Q: The target is Actinodefensin-associated protein B, from Actinomycetes: MSTVKLAPQVTLTRLTYGGAVLMNGVNLAIAECDEAQTVAIDELLAGGVLEGQLAQVLIAAGWVVMSDAG

The starting antibody Fv, numbered sequentially along its heavy (H:) and light (L:) chains, is: VH: EVQLVQSGAEVKKPGASVKVSCKASGYTFILAAVHWVRQAPGQGLEWIGGIMPLRGITKYRQKFQGRVTMTADTSTSTVYMELSSLRSEDTAVYYCARVMNSKIPAGTSITLDVWGQGTLVTVSS VL: DVQVTQSPSSLSASVGDRVTITCRSSQSLLDDNGTNHLSWYLHKPGKAPQLLIYEASSRASGVPDRFSGSGSGTDFTLTISSLQPEDFATYYCMQSFSPSLTFGQGTKVEIK

The two are predicted to dock like this:
């Protein structure tokens, strides 16, 4: 059972007007997420299905990490 | 139009401090980090550090750790850089620069797409 | 720290010449997602630096087609295909692979 969580240095900040921002506190990188992406990220973090390019890109870019919360 | 407008030139004596402002407009202030870069006479560009305005998270080049403080005021969309214990070697033009916003699936690449006009800080006896 | 070194330190060229500037990094700037964390900037005396190329090869908005970037990993090149009078400037590469950003020492391009 593979789940994901935000990487330790990463925060997700939801925006008042919709969408969100991923922030990396180590290198100060920021990635904007539109409303659809924000929903998808919320589903991934809640233990949802890891299919699709979004999950793979987030892991490869270091925004999220795999978690075996068995 | 995205703009970064910096405060005016400063003349300081060794041992003093200087605080340079950088007012942002034309974009959502909290959605981009701001970095500071300087150029001393006859020298290249030197990165000083950066700040993420939403959380006030900072990173500084090691050589400036302990002498530099960066802050952000979200109510005025302004970042500040304060450099203390000034030496003649700190004479330089100081620039603020915005990190280009990336959209998912973009990676974590940092690029400085909009720059302020520069602030000359002169440190002399 | 990741170091980047530019070559040459200065050059003189005529209008219309093809100019090539190289940037070499002490370690690979290519991440696992296939992105090179290398950008190029133009800086004229009395003006703010200007972004030319990001992610090694992407032109920034408003940058003329004569500017191109290439390379991957440790070796990168900025090319100006036909030098114009307004291209007299100092050019810098910058690595952003590490949290501590590092600029090359600069390449001064003089037009004759």

A: Every structure and effect discussed here is a model's prediction, plausible but unverified by measurement.

Q: H:Leu54 rests on target Thr13 and Met23, while H:Arg55 hydrogen-bonds to Thr13 and touches Met23. Should I expect H:L54W with H:R55F to leave binding intact, or change it?

A: Change it for the worse, the model predicts. No reliable pose emerges. Two aromatic rings may crowd this patch, and phenylalanine cannot replace arginine's hydrogen bond.

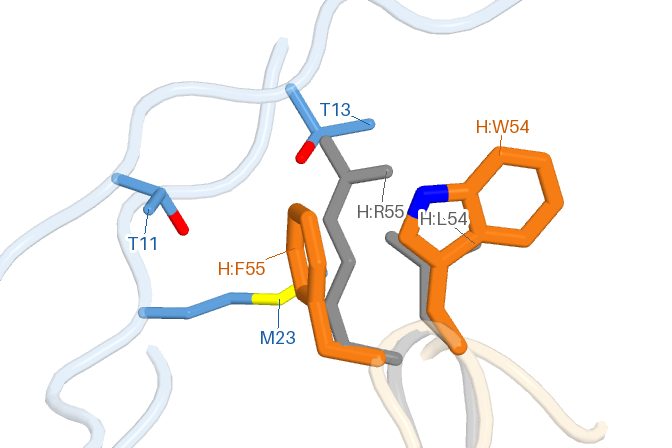
H:L54W and H:R55F overlaid on the earlier pose, with old side chains gray, new ones orange, and target Thr11, Thr13 and Met23 blue. The close-ups each come from a single predicted structure, whose polar contacts are dashed; the text goes by what most predictions agree on, which may be fewer bonds.

Q: L:Asn33 grazes target Val57 and Ala60. True or false: L:N33Y would boost affinity.

A: False; predicted affinity stays level, so the edit is dropped. Tyrosine lies against target Ala60 and Ala61, perhaps too superficially to matter.

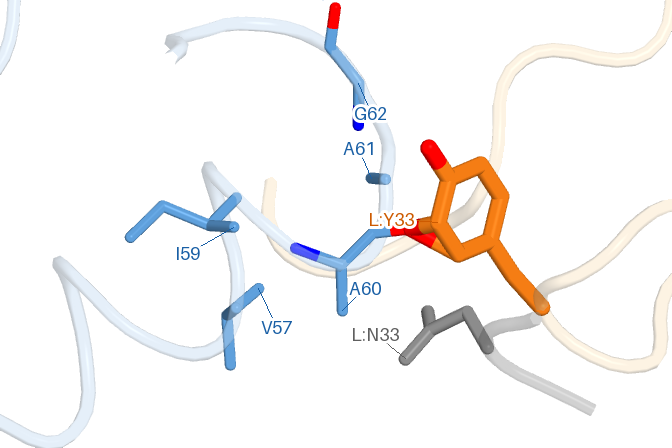
L:N33Y beside target Val57, Ala60 and Ala61.

Q: H:Ile30 brushes target Ile30, and H:Gly50 brushes target Leu28. True or false: relative to the current lead, H:I30L with H:G50F would favor binding.

A: False; it is expected to disfavor binding. The model cannot place this candidate with confidence. A ring may not fit where glycine sits, though neither edit is tested alone.

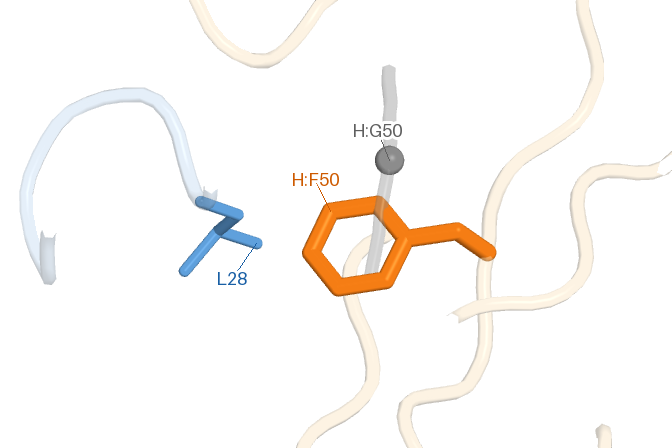
H:G50F beside target Leu28.

Q: H:Ala33 just reaches target Leu28, and H:Thr108 leans on target Trp63. Does the candidate with H:A33Y and H:T108I bind more tightly or more loosely than the current lead?

A: More loosely, by prediction. Its contacts are unresolved, so crowding by the much larger tyrosine is only a guess.

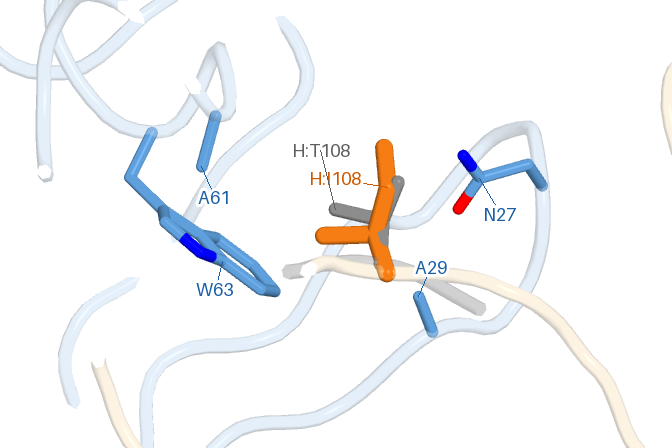
H:T108I near target Ala29, Ala61 and Trp63.

Q: H:Met52 lies against target Met23 and Ile30. Should I expect H:M52F to preserve binding, or change it?

A: Expect a change for the worse. The model finds no convincing arrangement. Both residues are hydrophobic, so shape is the likely problem: a rigid ring may not fit where methionine does.

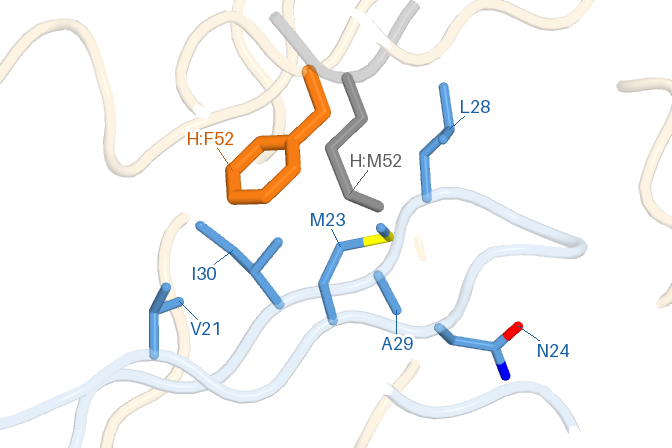
H:M52F near target Met23, Leu28 and Ile30.

Q: H:Asn101 skims target Glu32, and H:Ser102 shares a backbone hydrogen bond with it. True or false: H:N101L with H:S102P would raise affinity.

A: False; computed affinity goes down, and the pose is uncertain. Proline lacks an amide hydrogen and restricts the backbone, so it may distort CDR-H3, though leucine could also contribute.

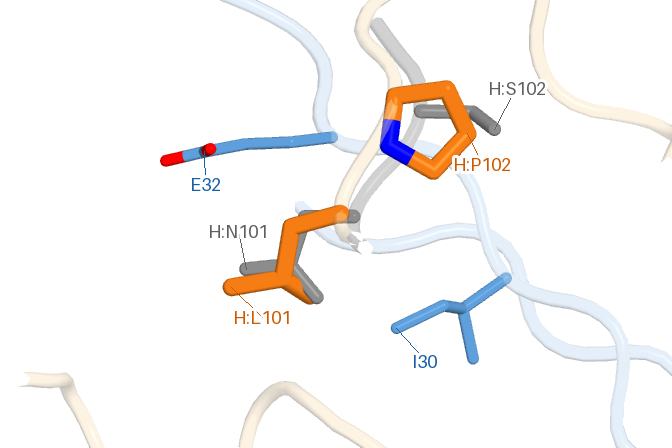
H:N101L and H:S102P beside target Ile30 and Glu32.

Q: H:Ala32 has no lasting target contact, and H:His35 grazes target Leu28. True or false: H:A32K with H:H35M would favor binding over the current lead.

A: False; modelled binding is essentially unaffected, and neither edit is kept. H:Lys32 forms a salt bridge with target Glu32, H:Met35 settles against Leu28, and H:Asn101 gains contacts with target Ile30 and Glu32. The contacts do not explain the lack of improvement.

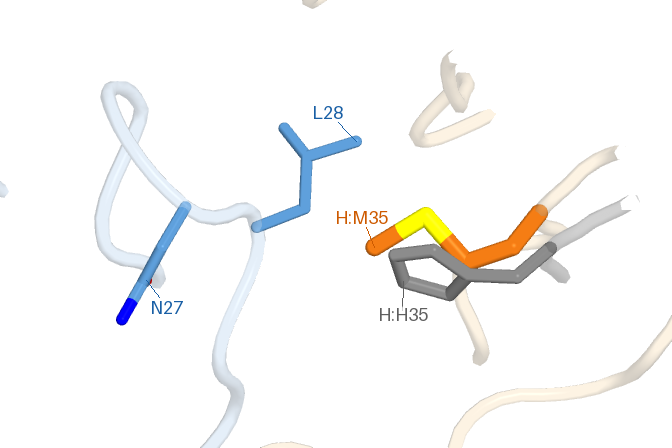
H:H35M beside target Asn27 and Leu28.

Q: H:Lys59 rests on target Leu28, which H:His35 only brushes. Do H:H35V and H:K59L make binding tighter or looser?

A: Neither; this candidate is predicted to bind about as well, so the current lead stays. Both new residues meet Leu28 much as the old ones do. H:Ser102 gains contact with target Ala31 while H:Ile57 loses Leu28, possibly an even trade.

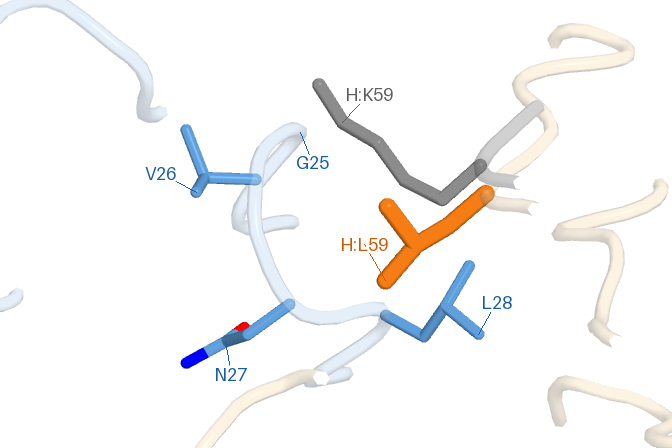
H:K59L near target Gly25, Val26 and Leu28.

Q: H:Met52 touches target Met23 and Ile30. H:Ile104 contacts target Ala31 and Gln37, with backbone hydrogen bonds to Glu32 and Gln37. Should I expect H:M52D with H:I104K to leave binding intact, or change it?

A: Change it for the worse, with no dependable pose predicted. Both edits put charges at nonpolar contacts, where shedding water is probably costly.

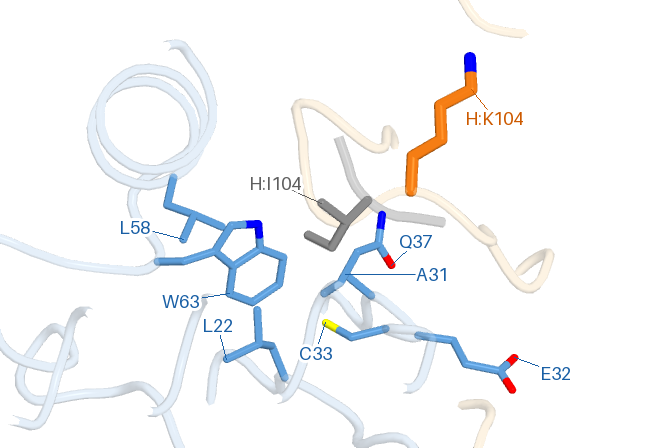
H:I104K near target Ala31, Glu32 and Gln37.

Q: H:Lys59 lies along target Leu28, and H:Lys103 just reaches target Glu32. True or false: H:K59E with H:K103Q would boost affinity.

A: False; predicted affinity falls. The binder's placement is unclear. Removing positive charges and adding a negative one may be unfavorable against a surface bearing Glu32.

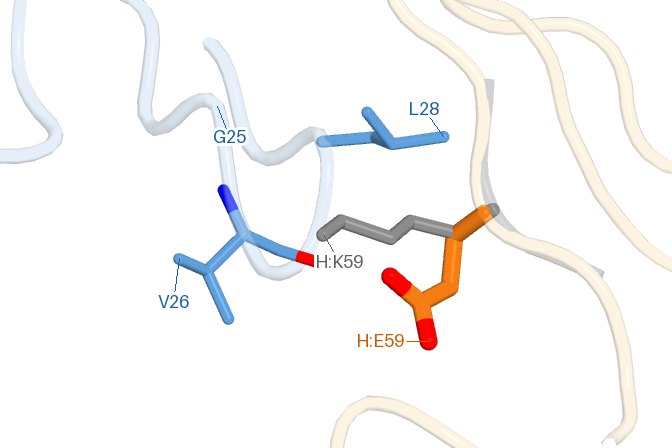
H:K59E near target Gly25, Val26 and Leu28.

Q: H:Ala106, in CDR-H3, makes no consistent target contact. True or false: relative to the current lead, H:A106F would favor binding.

A: True, by a large predicted margin, and this becomes the current lead. The ring nestles among target Leu22, Ala31, Gln37, Leu54, Val57 and Leu58, and the backbone hydrogen-bonds to Trp63. L:Asn33 also closes onto target Ala60.

Filling this mostly hydrophobic pocket apparently outweighs the losses: H:Leu31 leaves target Val21, H:Ile104 leaves Ala31, and H:Ser102 gives up its backbone bond with Glu32.

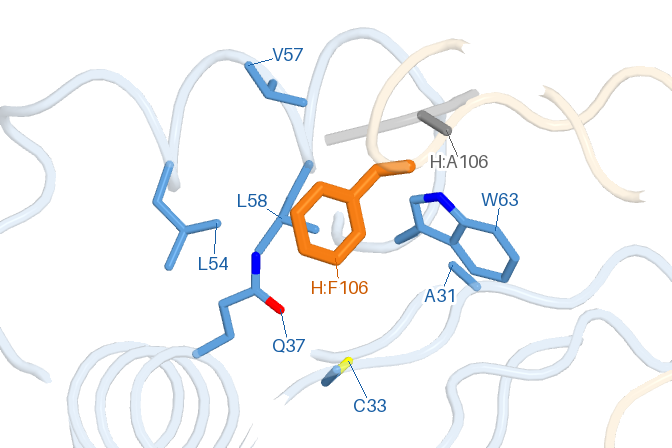
H:A106F with target Gln37, Leu54, Val57, Leu58 and Trp63.

Q: H:Met52 still contacts target Met23 and Ile30, while L:Asp32 skims target Ala60. With H:M52I and L:D32L, is binding tighter or looser?

A: Tighter than the current lead in the model, so both edits carry forward. H:Ile52 keeps those contacts and adds target Leu28, while L:Leu32 still only skims Ala60. That suggests the branched isoleucine fits these strands better, although its effect is not isolated.

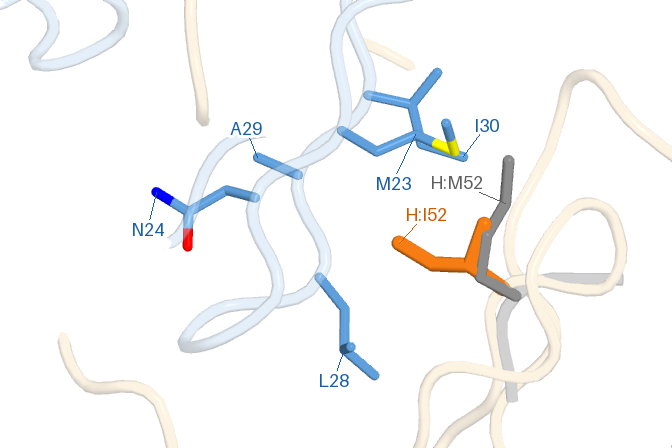
H:M52I near target Met23, Leu28 and Ile30.

Q: H:Arg55 now rests on target Met23, and H:Asn101 grazes target Ile30. Should I expect H:R55N with H:N101K to leave binding intact, or change it?

A: Expect a change for the better, and both edits join the current lead. H:Asn55 retains the Met23 contact, and H:Lys101 forms a salt bridge with target Glu32. That pairing may help, but the edits come together, and the earlier bridge from H:Lys32 accompanies no gain.

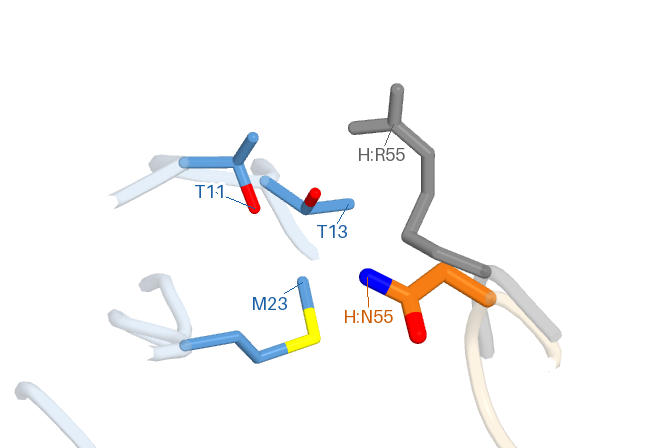
H:R55N near target Thr11, Thr13 and Met23.

Q: H:Ala32 now brushes target Ile30, and L:Asn33 sits against target Ala60. True or false: H:A32M with L:N33I would raise affinity.

A: False; computed affinity drops. Both positions keep their contacts, but H:Leu54 loses target Val21. The added bulk may shift the binder, though which edit is responsible is unclear.

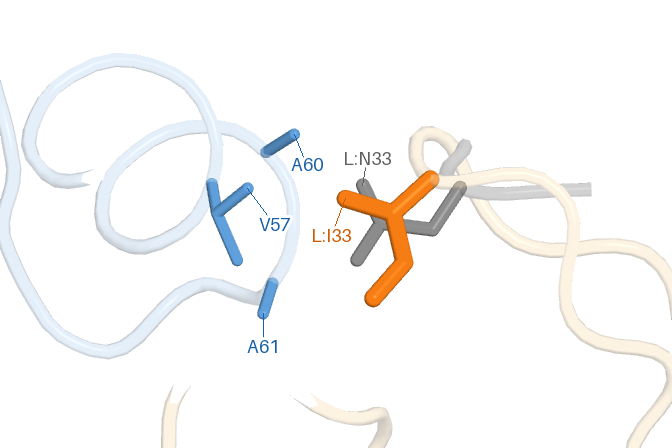
L:N33I beside target Val57, Ala60 and Ala61.

Q: H:Phe106 now contacts target Leu22, Gln37, Ile41, Leu54, Val57 and Leu58, with its backbone bonded to Trp63. True or false: H:F106Y would favor binding over the current lead.

A: False; it is predicted to disfavor binding. Tyrosine holds no stable target contact, and H:Leu54 loses target Val21. The pocket probably cannot accommodate the added polar hydroxyl.

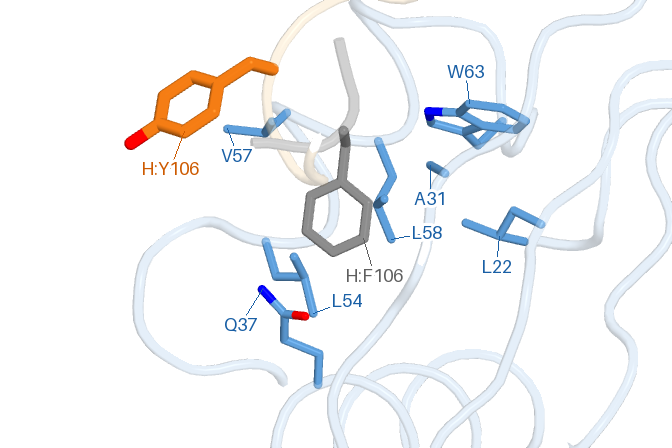
H:F106Y with target Leu22, Gln37, Leu54, Val57 and Leu58.

Q: H:His35 only grazes target Leu28. Does the H:H35Y candidate bind more tightly or more loosely than the current lead?

A: More loosely, the model predicts, even though tyrosine presses against Leu28 and hydrogen-bonds to the backbone of target Asn27. These contacts do not account for the decline; the larger ring may strain its surroundings.

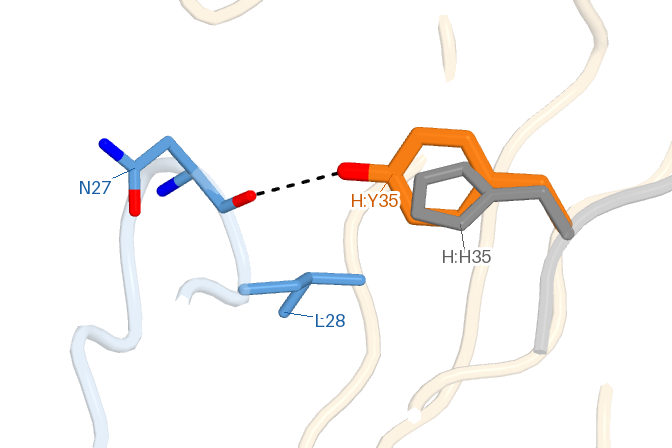
H:H35Y beside target Asn27 and Leu28.

Q: Which candidate ranks highest overall?

A: The one carrying H:M52I, H:R55N, H:N101K, H:A106F and L:D32L. It has a confidently modelled interface and is predicted to bind far better than the start.

Its sequence is: VH: EVQLVQSGAEVKKPGASVKVSCKASGYTFILAAVHWVRQAPGQGLEWIGGIIPLNGITKYRQKFQGRVTMTADTSTSTVYMELSSLRSEDTAVYYCARVMKSKIPFGTSITLDVWGQGTLVTVSS VL: DVQVTQSPSSLSASVGDRVTITCRSSQSLLDLNGTNHLSWYLHKPGKAPQLLIYEASSRASGVPDRFSGSGSGTDFTLTISSLQPEDFATYYCMQSFSPSLTFGQGTKVEIK

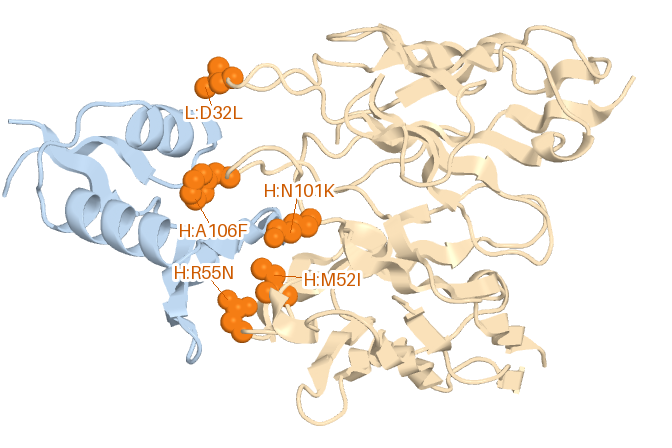
The final complex, with the target pale blue, the binder pale orange and side chains that differ from the start as orange spheres.

Q: What does this target want from a binder?

A: Above all, the predictions favor phenylalanine at H:106, in the hydrophobic pocket lined by target Leu22, Ile41, Leu54, Val57 and Leu58. On the evidence of paired edits, they also favor a branched aliphatic residue at H:52, against target Met23, Leu28 and Ile30, and a positive charge at H:101 beside target Glu32, with asparagine sufficient at H:55.

Around these, H:Leu54 covers target Thr13, Val21 and Met23, H:Lys59 meets target Leu28, and H:Thr108 and H:Ile110 share target Ala29.

The predictions disfavor tyrosine at H:106 or H:35 and phenylalanine at H:52. Less certainly, they argue against charges at H:52 and H:104, glutamate at H:59, proline at H:102, and large rings at H:33, H:50, H:54 and H:55. Extra surface contacts alone do not reliably improve modelled binding.